An exposed patch of β-strand poses a mixed chemical problem: a binder has to satisfy backbone hydrogen bonds and cover greasy side chains while accommodating charges of both signs. Here the patch belongs to a bacterial deoxyuridine 5'-triphosphate nucleotidohydrolase, and the binder is a nanobody. All structures, and all verdicts on whether binding rises, falls or holds, are computed rather than measured.

Target: MAGSLRTGIWRIGKIEAPLPEYMTSGAAGVDLCAAIAQPLEISPRERVLVSTGLGVAVPPGFEGQVRPRSGLAVRSGITVLNSPGTIDSDYRGELRVALVNLGGESVMIEPLERIAQLVVTPVVQVVWDLLRTGADDLPIGETTERGAGGFGHTGRKTDRIPD

Starting nanobody: QVQLVESGGGSVQAGGSLRLSCAASGYTLSTLVTGWFRQAPGKEREGVAALNAGEGLTYYADSVKGRFTVSLDNAKNTVYLQMNSLKPEDTALYYCAAIRAVGIVTADEEDYDYWGQGTQVTVSA

Predicted structure:
Amino acid sequence: MAGSLRTGIWRIGKIEAPLPEYMTSGAAGVDLCAAIAQPLEISPRERVLVSTGLGVAVPPGFEGQVRPRSGLAVRSGITVLNSPGTIDSDYRGELRVALVNLGGESVMIEPLERIAQLVVTPVVQVVWDLLRTGADDLPIGETTERGAGGFGHTGRKTDRIPD
Amino acid sequence: QVQLVESGGGSVQAGGSLRLSCAASGYTLSTLVTGWFRQAPGKEREGVAALNAGEGLTYYADSVKGRFTVSLDNAKNTVYLQMNSLKPEDTALYYCAAIRAVGIVTADEEDYDYWGQGTQVTVSA
Repeated sequence: MAGSLRTGIWRIGKIEAPLPEYMTSGAAGVDLCAAIAQPLEISPRERVLVSTGLGVAVPPGFEGQVRPRSGLAVRSGITVLNSPGTIDSDYRGELRVALVNLGGESVMIEPLERIAQLVVTPVVQVVWDLLRTGADDLPIGETTERGAGGFGHTGRKTDRIPD
Repeated sequence: QVQLVESGGGSVQAGGSLRLSCAASGYTLSTLVTGWFRQAPGKEREGVAALNAGEGLTYYADSVKGRFTVSLDNAKNTVYLQMNSLKPEDTALYYCAAIRAVGIVTADEEDYDYWGQGTQVTVSA
């Protein structure tokens, strides 16, 4: 099946969460549900590690990323603390979601509510070539026009304000 | 703010028993996952027991299973570690730890946010 990746999934624990599905044909991720027995209250600035009841065997050459659900983030201020939470291809533990409430009010999470999404994406491992550096701390032989220019490097007009 | 205070450590002969206590303030332990960790001299800290009392989940390391029991007293907001049939190898500084977590019991110290200062247990041959 073109464009799909066969990926092992198994259940962990007592609470049976639904298997994640793409909600639309264009969805980038599948939703992860809270595998909890009782409603969970998350106070402002509180963080809670939440069970998904699932393990996933991400194939070699890929990583899993645990990301916030946009609706939960926008409406309630609930996000994933370590987003994107990386799931290595050799990880066989439970997918767990570290939720944090960045909103001003307490939020209730119901059993089996969708609390995060999982995106599986290609990834490459680096093999380092250790470069020598010059007196300017730039790499010898791999310089660019940007150089060490970072945030805002190309960003503003200085000599024309005000016109 | 959660504060955890361990007590009940001391010296005992091999084969004896001790009960460690972890009293909490600032949060109700029945809503947390509590773990017991130990560090022997020159060794890395290891998880020995954990309790998710609200969901009835427990963990025991193989080295202590059948000898150690973890429990919660809700009225005193205190977790206990009952240690029976103690061995010299159980000699260590014992820590209580807690994390706000749901659906989980864990012995991985990197998961835990709140830590006590530790109580010493010494088991003589």

Numbering is sequential along each chain, with no antibody scheme. Substitutions are always in the binder, and the baseline is the best design so far. Initially, the binder's R100 and V102 in CDR3 pair backbone to backbone with the target's L49 and S51.

## Mutant 1

With Y27->W + G103->Q, the binder is predicted to bind less tightly. In CDR1, Y27 hydrogen-bonds to the target's E46, which tryptophan only grazes. In CDR3, glutamine adds packing on the target's I36 and S51. The lost bond or the added bulk could be responsible.

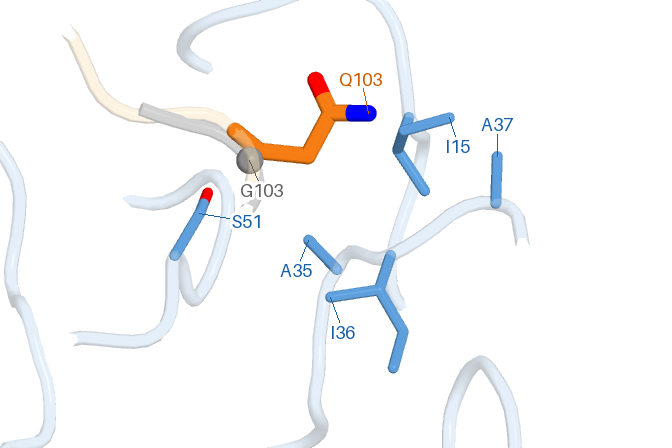
G103->Q near the target's I36 and S51, with the old side chain gray, the new one orange and target residues blue. Dashes in these pictures mark polar contacts in a single prediction; the text follows the consensus of the predictions, so the two can differ.

## Mutant 2

Once L57->Q + I104->T + D111->I is made, the modelled interaction weakens. Threonine hydrogen-bonds to the target's R96 but gives up isoleucine's packing on L49, V50, S51 and R96, a plausible cost. Position 111 trades a salt bridge with R96 for packing on L49. Position 57, in CDR2, makes no lasting contact either way.

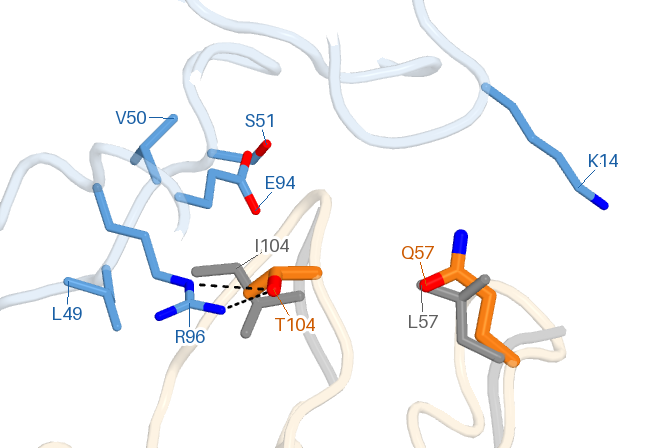
I104->T and L57->Q, with the target's L49, V50, S51 and R96.

## Mutant 3

The outcome of Y27->H + R100->K + G103->S is a large predicted loss of binding, with no reliable pose. Baseline R100 forms a salt bridge with the target's E46, hydrogen-bonds to the E41 backbone and packs on V48. Lysine keeps the charge but may not bridge these partners as guanidinium does.

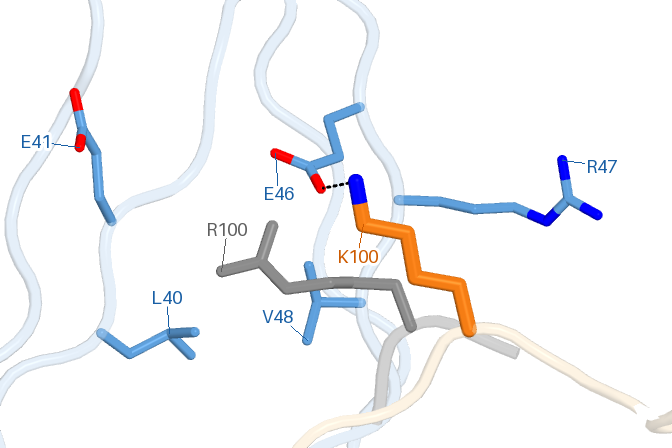
R100->K beside the target's E41, E46 and V48.

## Mutant 4

Scoring Y27->W + I104->F + D113->W suggests better binding. F104 lies against the target's L49, S51 and R96, while the binder's V102 picks up V50. W113 replaces a salt bridge to the target's R47 with packing. Aromatic faces suit arginine's flat, charged end, which may explain the gain. W27 again only grazes E46, so losing that hydrogen bond is tolerable here. This mutant becomes the baseline.

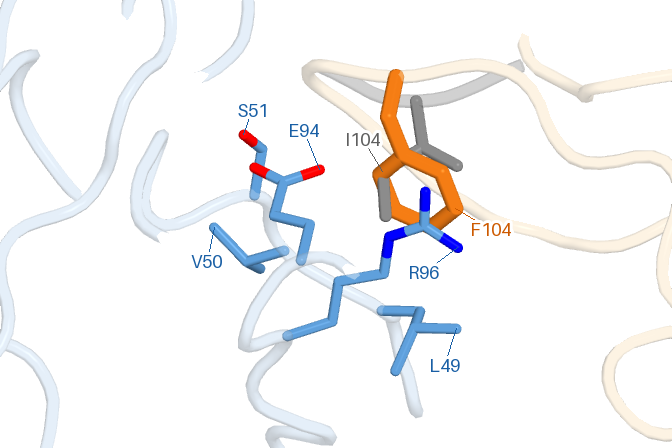
I104->F with the target's L49, S51 and R96.

## Mutant 5

The T31->R + A101->G variant's affinity is estimated to be higher than the baseline's. The contacts do not explain why. Position 31, in CDR1, has no steady partner before or after, glycine loses most of alanine's contact with the target's L49, and the binder's V102 leaves V50. Glycine may let the paired backbone settle more easily. Both substitutions are carried forward.

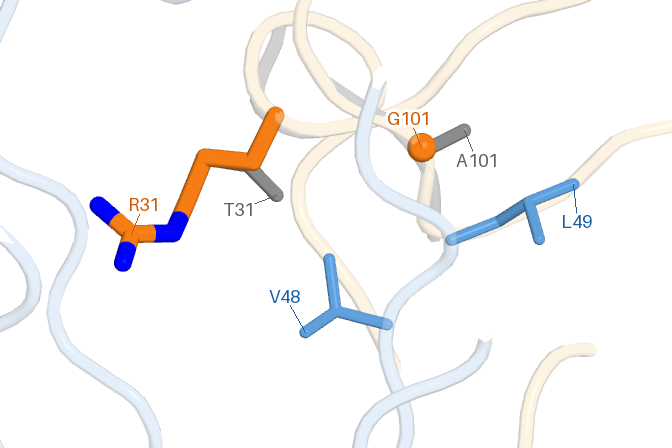
A101->G and T31->R, with the target's V48 and L49.

## Mutant 6

With E55->D + I99->F + D111->L, the binder is expected to bind more tightly. I99 by now only skims the target's L49, whereas phenylalanine packs against it. L111 joins it there, giving up the salt bridge to R96, and CDR2 position 55 stays off the interface. Fuller burial of L49 is the likely benefit. A similar trade at 111 occurs in mutant 2, perhaps outweighed there by T104. This is the new baseline.

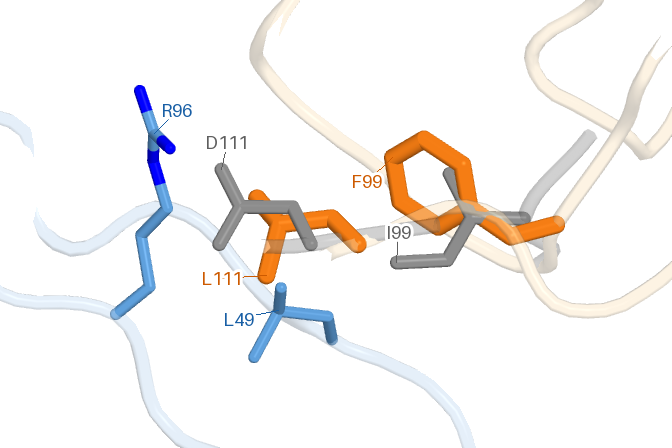
D111->L and I99->F, with the target's L49 and R96.

## Mutant 7

Once F99->V + R100->D + G101->Y is made, the predicted interaction is severely undermined, and no dependable pose emerges. Aspartate would put a negative charge near the target's E46, and valine offers L49 less cover than phenylalanine.

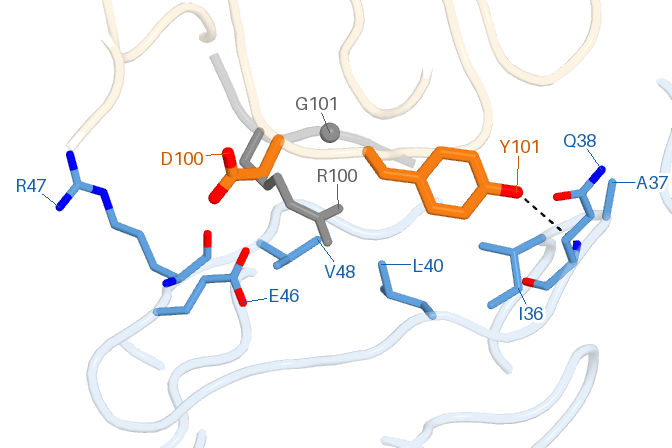
R100->D and G101->Y near the target's L40, E46 and V48.

## Mutant 8

The outcome of G56->R + R100->K + G101->Y is a steep loss of computed binding, without a trustworthy pose. G56 has no steady target contact, so suspicion falls on the removal of R100's network and on a bulky ring where glycine skims the target's V48 and L49.

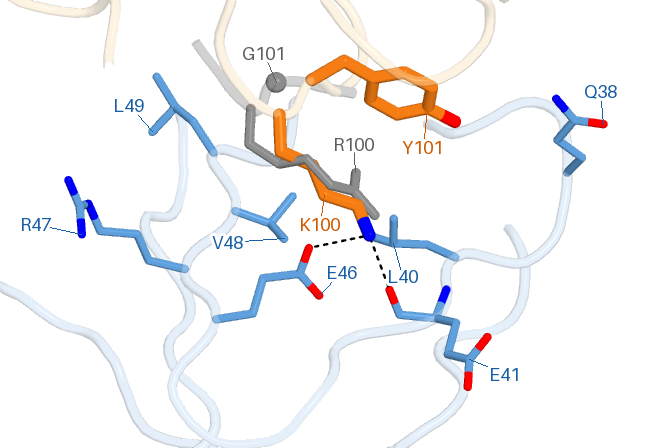
R100->K and G101->Y with the target's E41, E46, V48 and L49.

## Mutant 9

Scoring F99->D + G101->A + G103->N suggests far poorer binding, and the binder cannot be placed with confidence. Earlier baselines accommodate A101, so likelier causes are a carboxylate against the target's nonpolar L49, or asparagine crowding A35, I36 and S51.

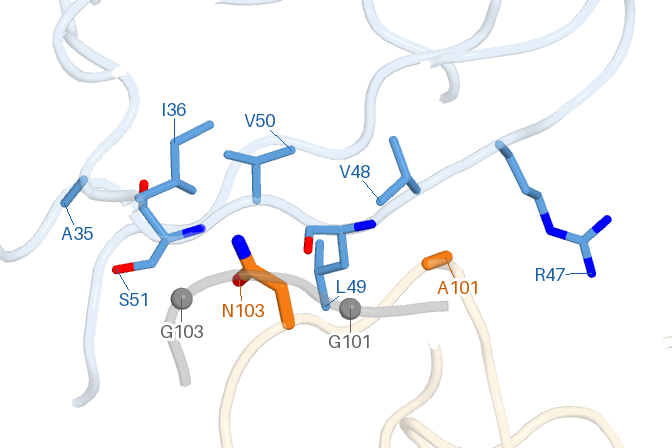
G103->N and G101->A, overlaid on the baseline pose, with the target's I36, L49 and S51.

## Mutant 10

The G101->S + G103->R + F104->I variant's affinity is estimated to be far below the baseline's, with its pose unresolved. Isoleucine surrenders the ring against the target's R96, but the starting design docks with I104. That points toward the replaced glycines flanking the binder's V102.

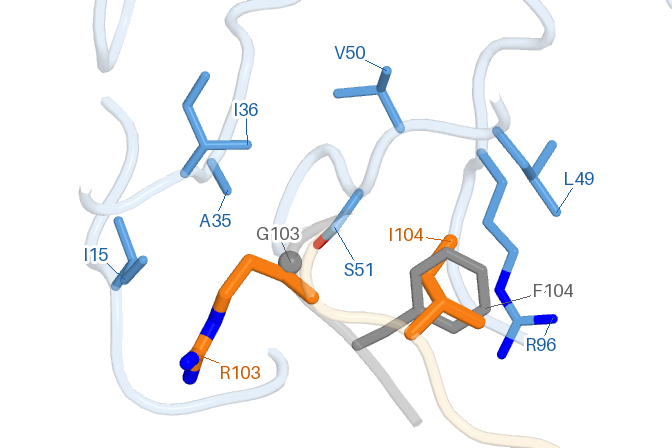
F104->I and G103->R with the target's I36, L49, S51 and R96.

## Mutant 11

With R100->Y + F104->L + W113->S, the binder is predicted to bind much less tightly and finds no convincing pose. The charge facing the target's E46 disappears along with the rings on R96 and R47, so the costs cannot be separated.

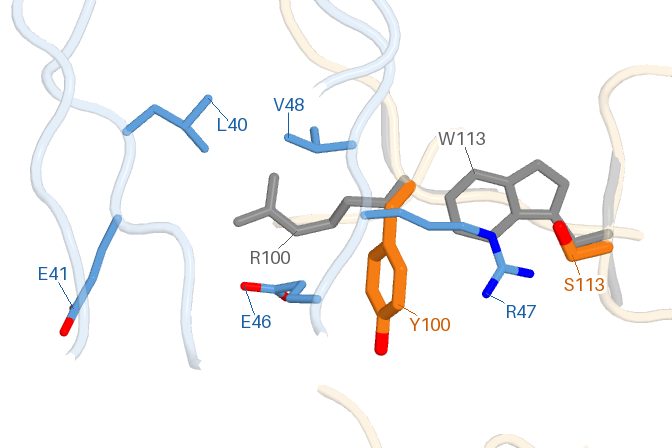
R100->Y and W113->S with the target's E46, R47 and V48.

## Mutant 12

Once R100->Y + G101->Y is made, the modelled interaction is greatly weakened, leaving the pose uncertain. Changing these two positions is enough. Tyrosine at 100 cannot form the salt bridge to the target's E46, and at 101 it may obstruct the approach to V48 and L49.

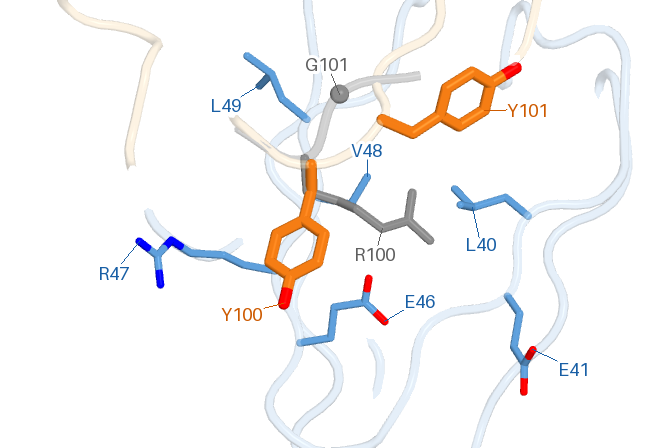
R100->Y and G101->Y, overlaid on the baseline pose, with the target's E46, V48 and L49.

## Mutant 13

The outcome of R100->W + L111->M is a predicted loss of binding. Tryptophan keeps the backbone pairing with the target's L49 and packs on L40, E46 and V48, but the salt bridge and the hydrogen bond to E41 vanish. Methionine only brushes L49. The new packing apparently cannot repay these losses.

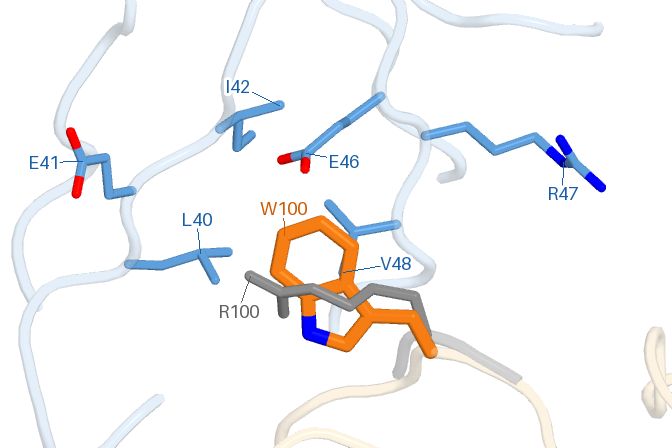
R100->W with the target's L40, E41, E46 and V48.

## Mutant 14

Scoring R31->N + G101->V suggests much poorer binding, with no credible pose. R31 now lightly touches the target's E41 and E46, so its charge may help. Because R100 is intact and R31's contact is marginal, the stronger suspect is branched valine crowding the target's V48 and L49.

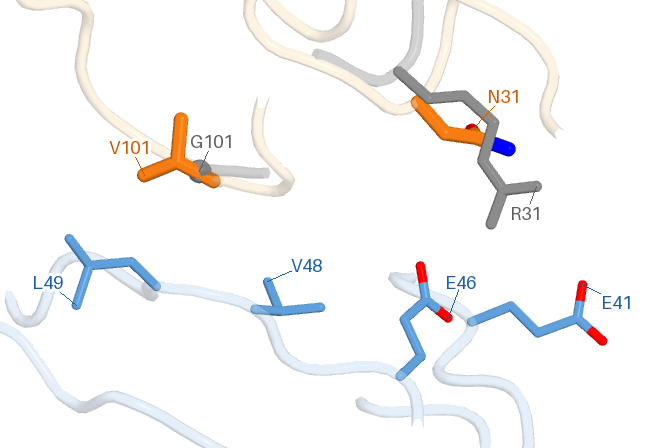
G101->V and R31->N with the target's E41, E46, V48 and L49.

## Mutant 15

The R31->P + R100->T + V102->I variant's affinity is estimated to be far lower than the baseline's. Backbone pairing survives, and contacts appear: proline packs on the target's L40 and V48, isoleucine adds V50, and threonine hydrogen-bonds to the R47 backbone. However, the binder's F104 leaves S51, and both arginines near the target's E41 and E46 are gone, probably the heavier cost.

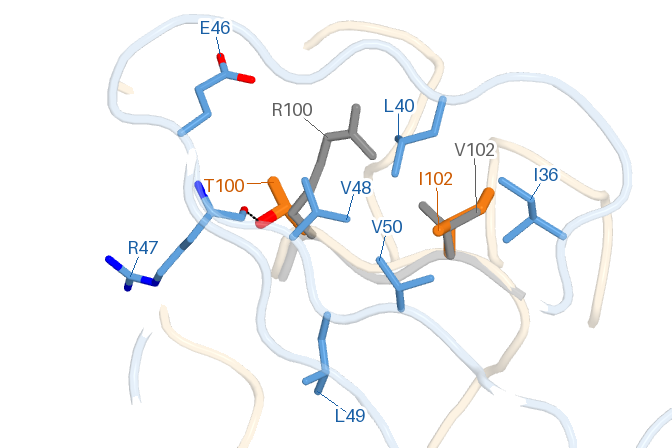
V102->I and R100->T with the target's I36, L40, E46, R47 and V50.

## What the target wants

The best design is mutant 6, with a confidently modelled interface and far better predicted binding than the start. It carries Y27->W + T31->R + E55->D + I99->F + A101->G + I104->F + D111->L + D113->W.

Final nanobody: QVQLVESGGGSVQAGGSLRLSCAASGWTLSRLVTGWFRQAPGKEREGVAALNAGDGLTYYADSVKGRFTVSLDNAKNTVYLQMNSLKPEDTALYYCAAFRGVGFVTADEELYWYWGQGTQVTVSA

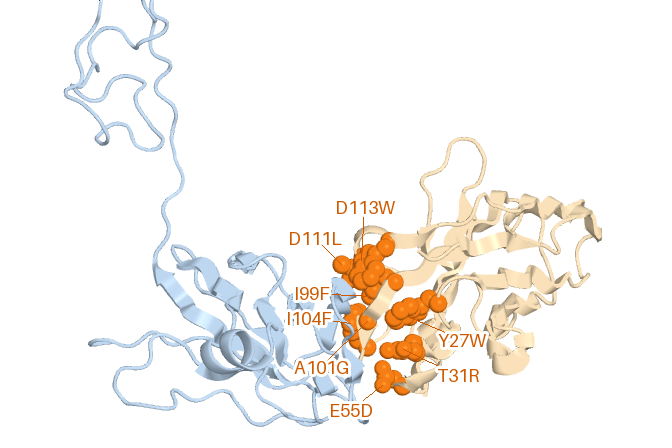
The final complex, with the target pale blue, the binder pale orange and changed side chains as orange spheres.

The predictions favor a CDR3 that pairs with the target's L49 and S51 through binder positions 100 and 102. Position 100 calls for arginine, reaching the target's E46 and the E41 backbone, while valine at 102 fits against I36 and L40. Around this core they favor nonpolar cover: F99, F104 and L111 on the target's L49, and the rings of F104 and W113 on R96 and R47. In CDR1, W27 ends up packed on E46, though its benefit is unclear.

The predictions argue against replacing R100, even with lysine, against anything larger than alanine at 101 or glycine at 103, and against small polar residues at 99 or 104. Every mutant combines substitutions, so these preferences for individual positions remain inferences.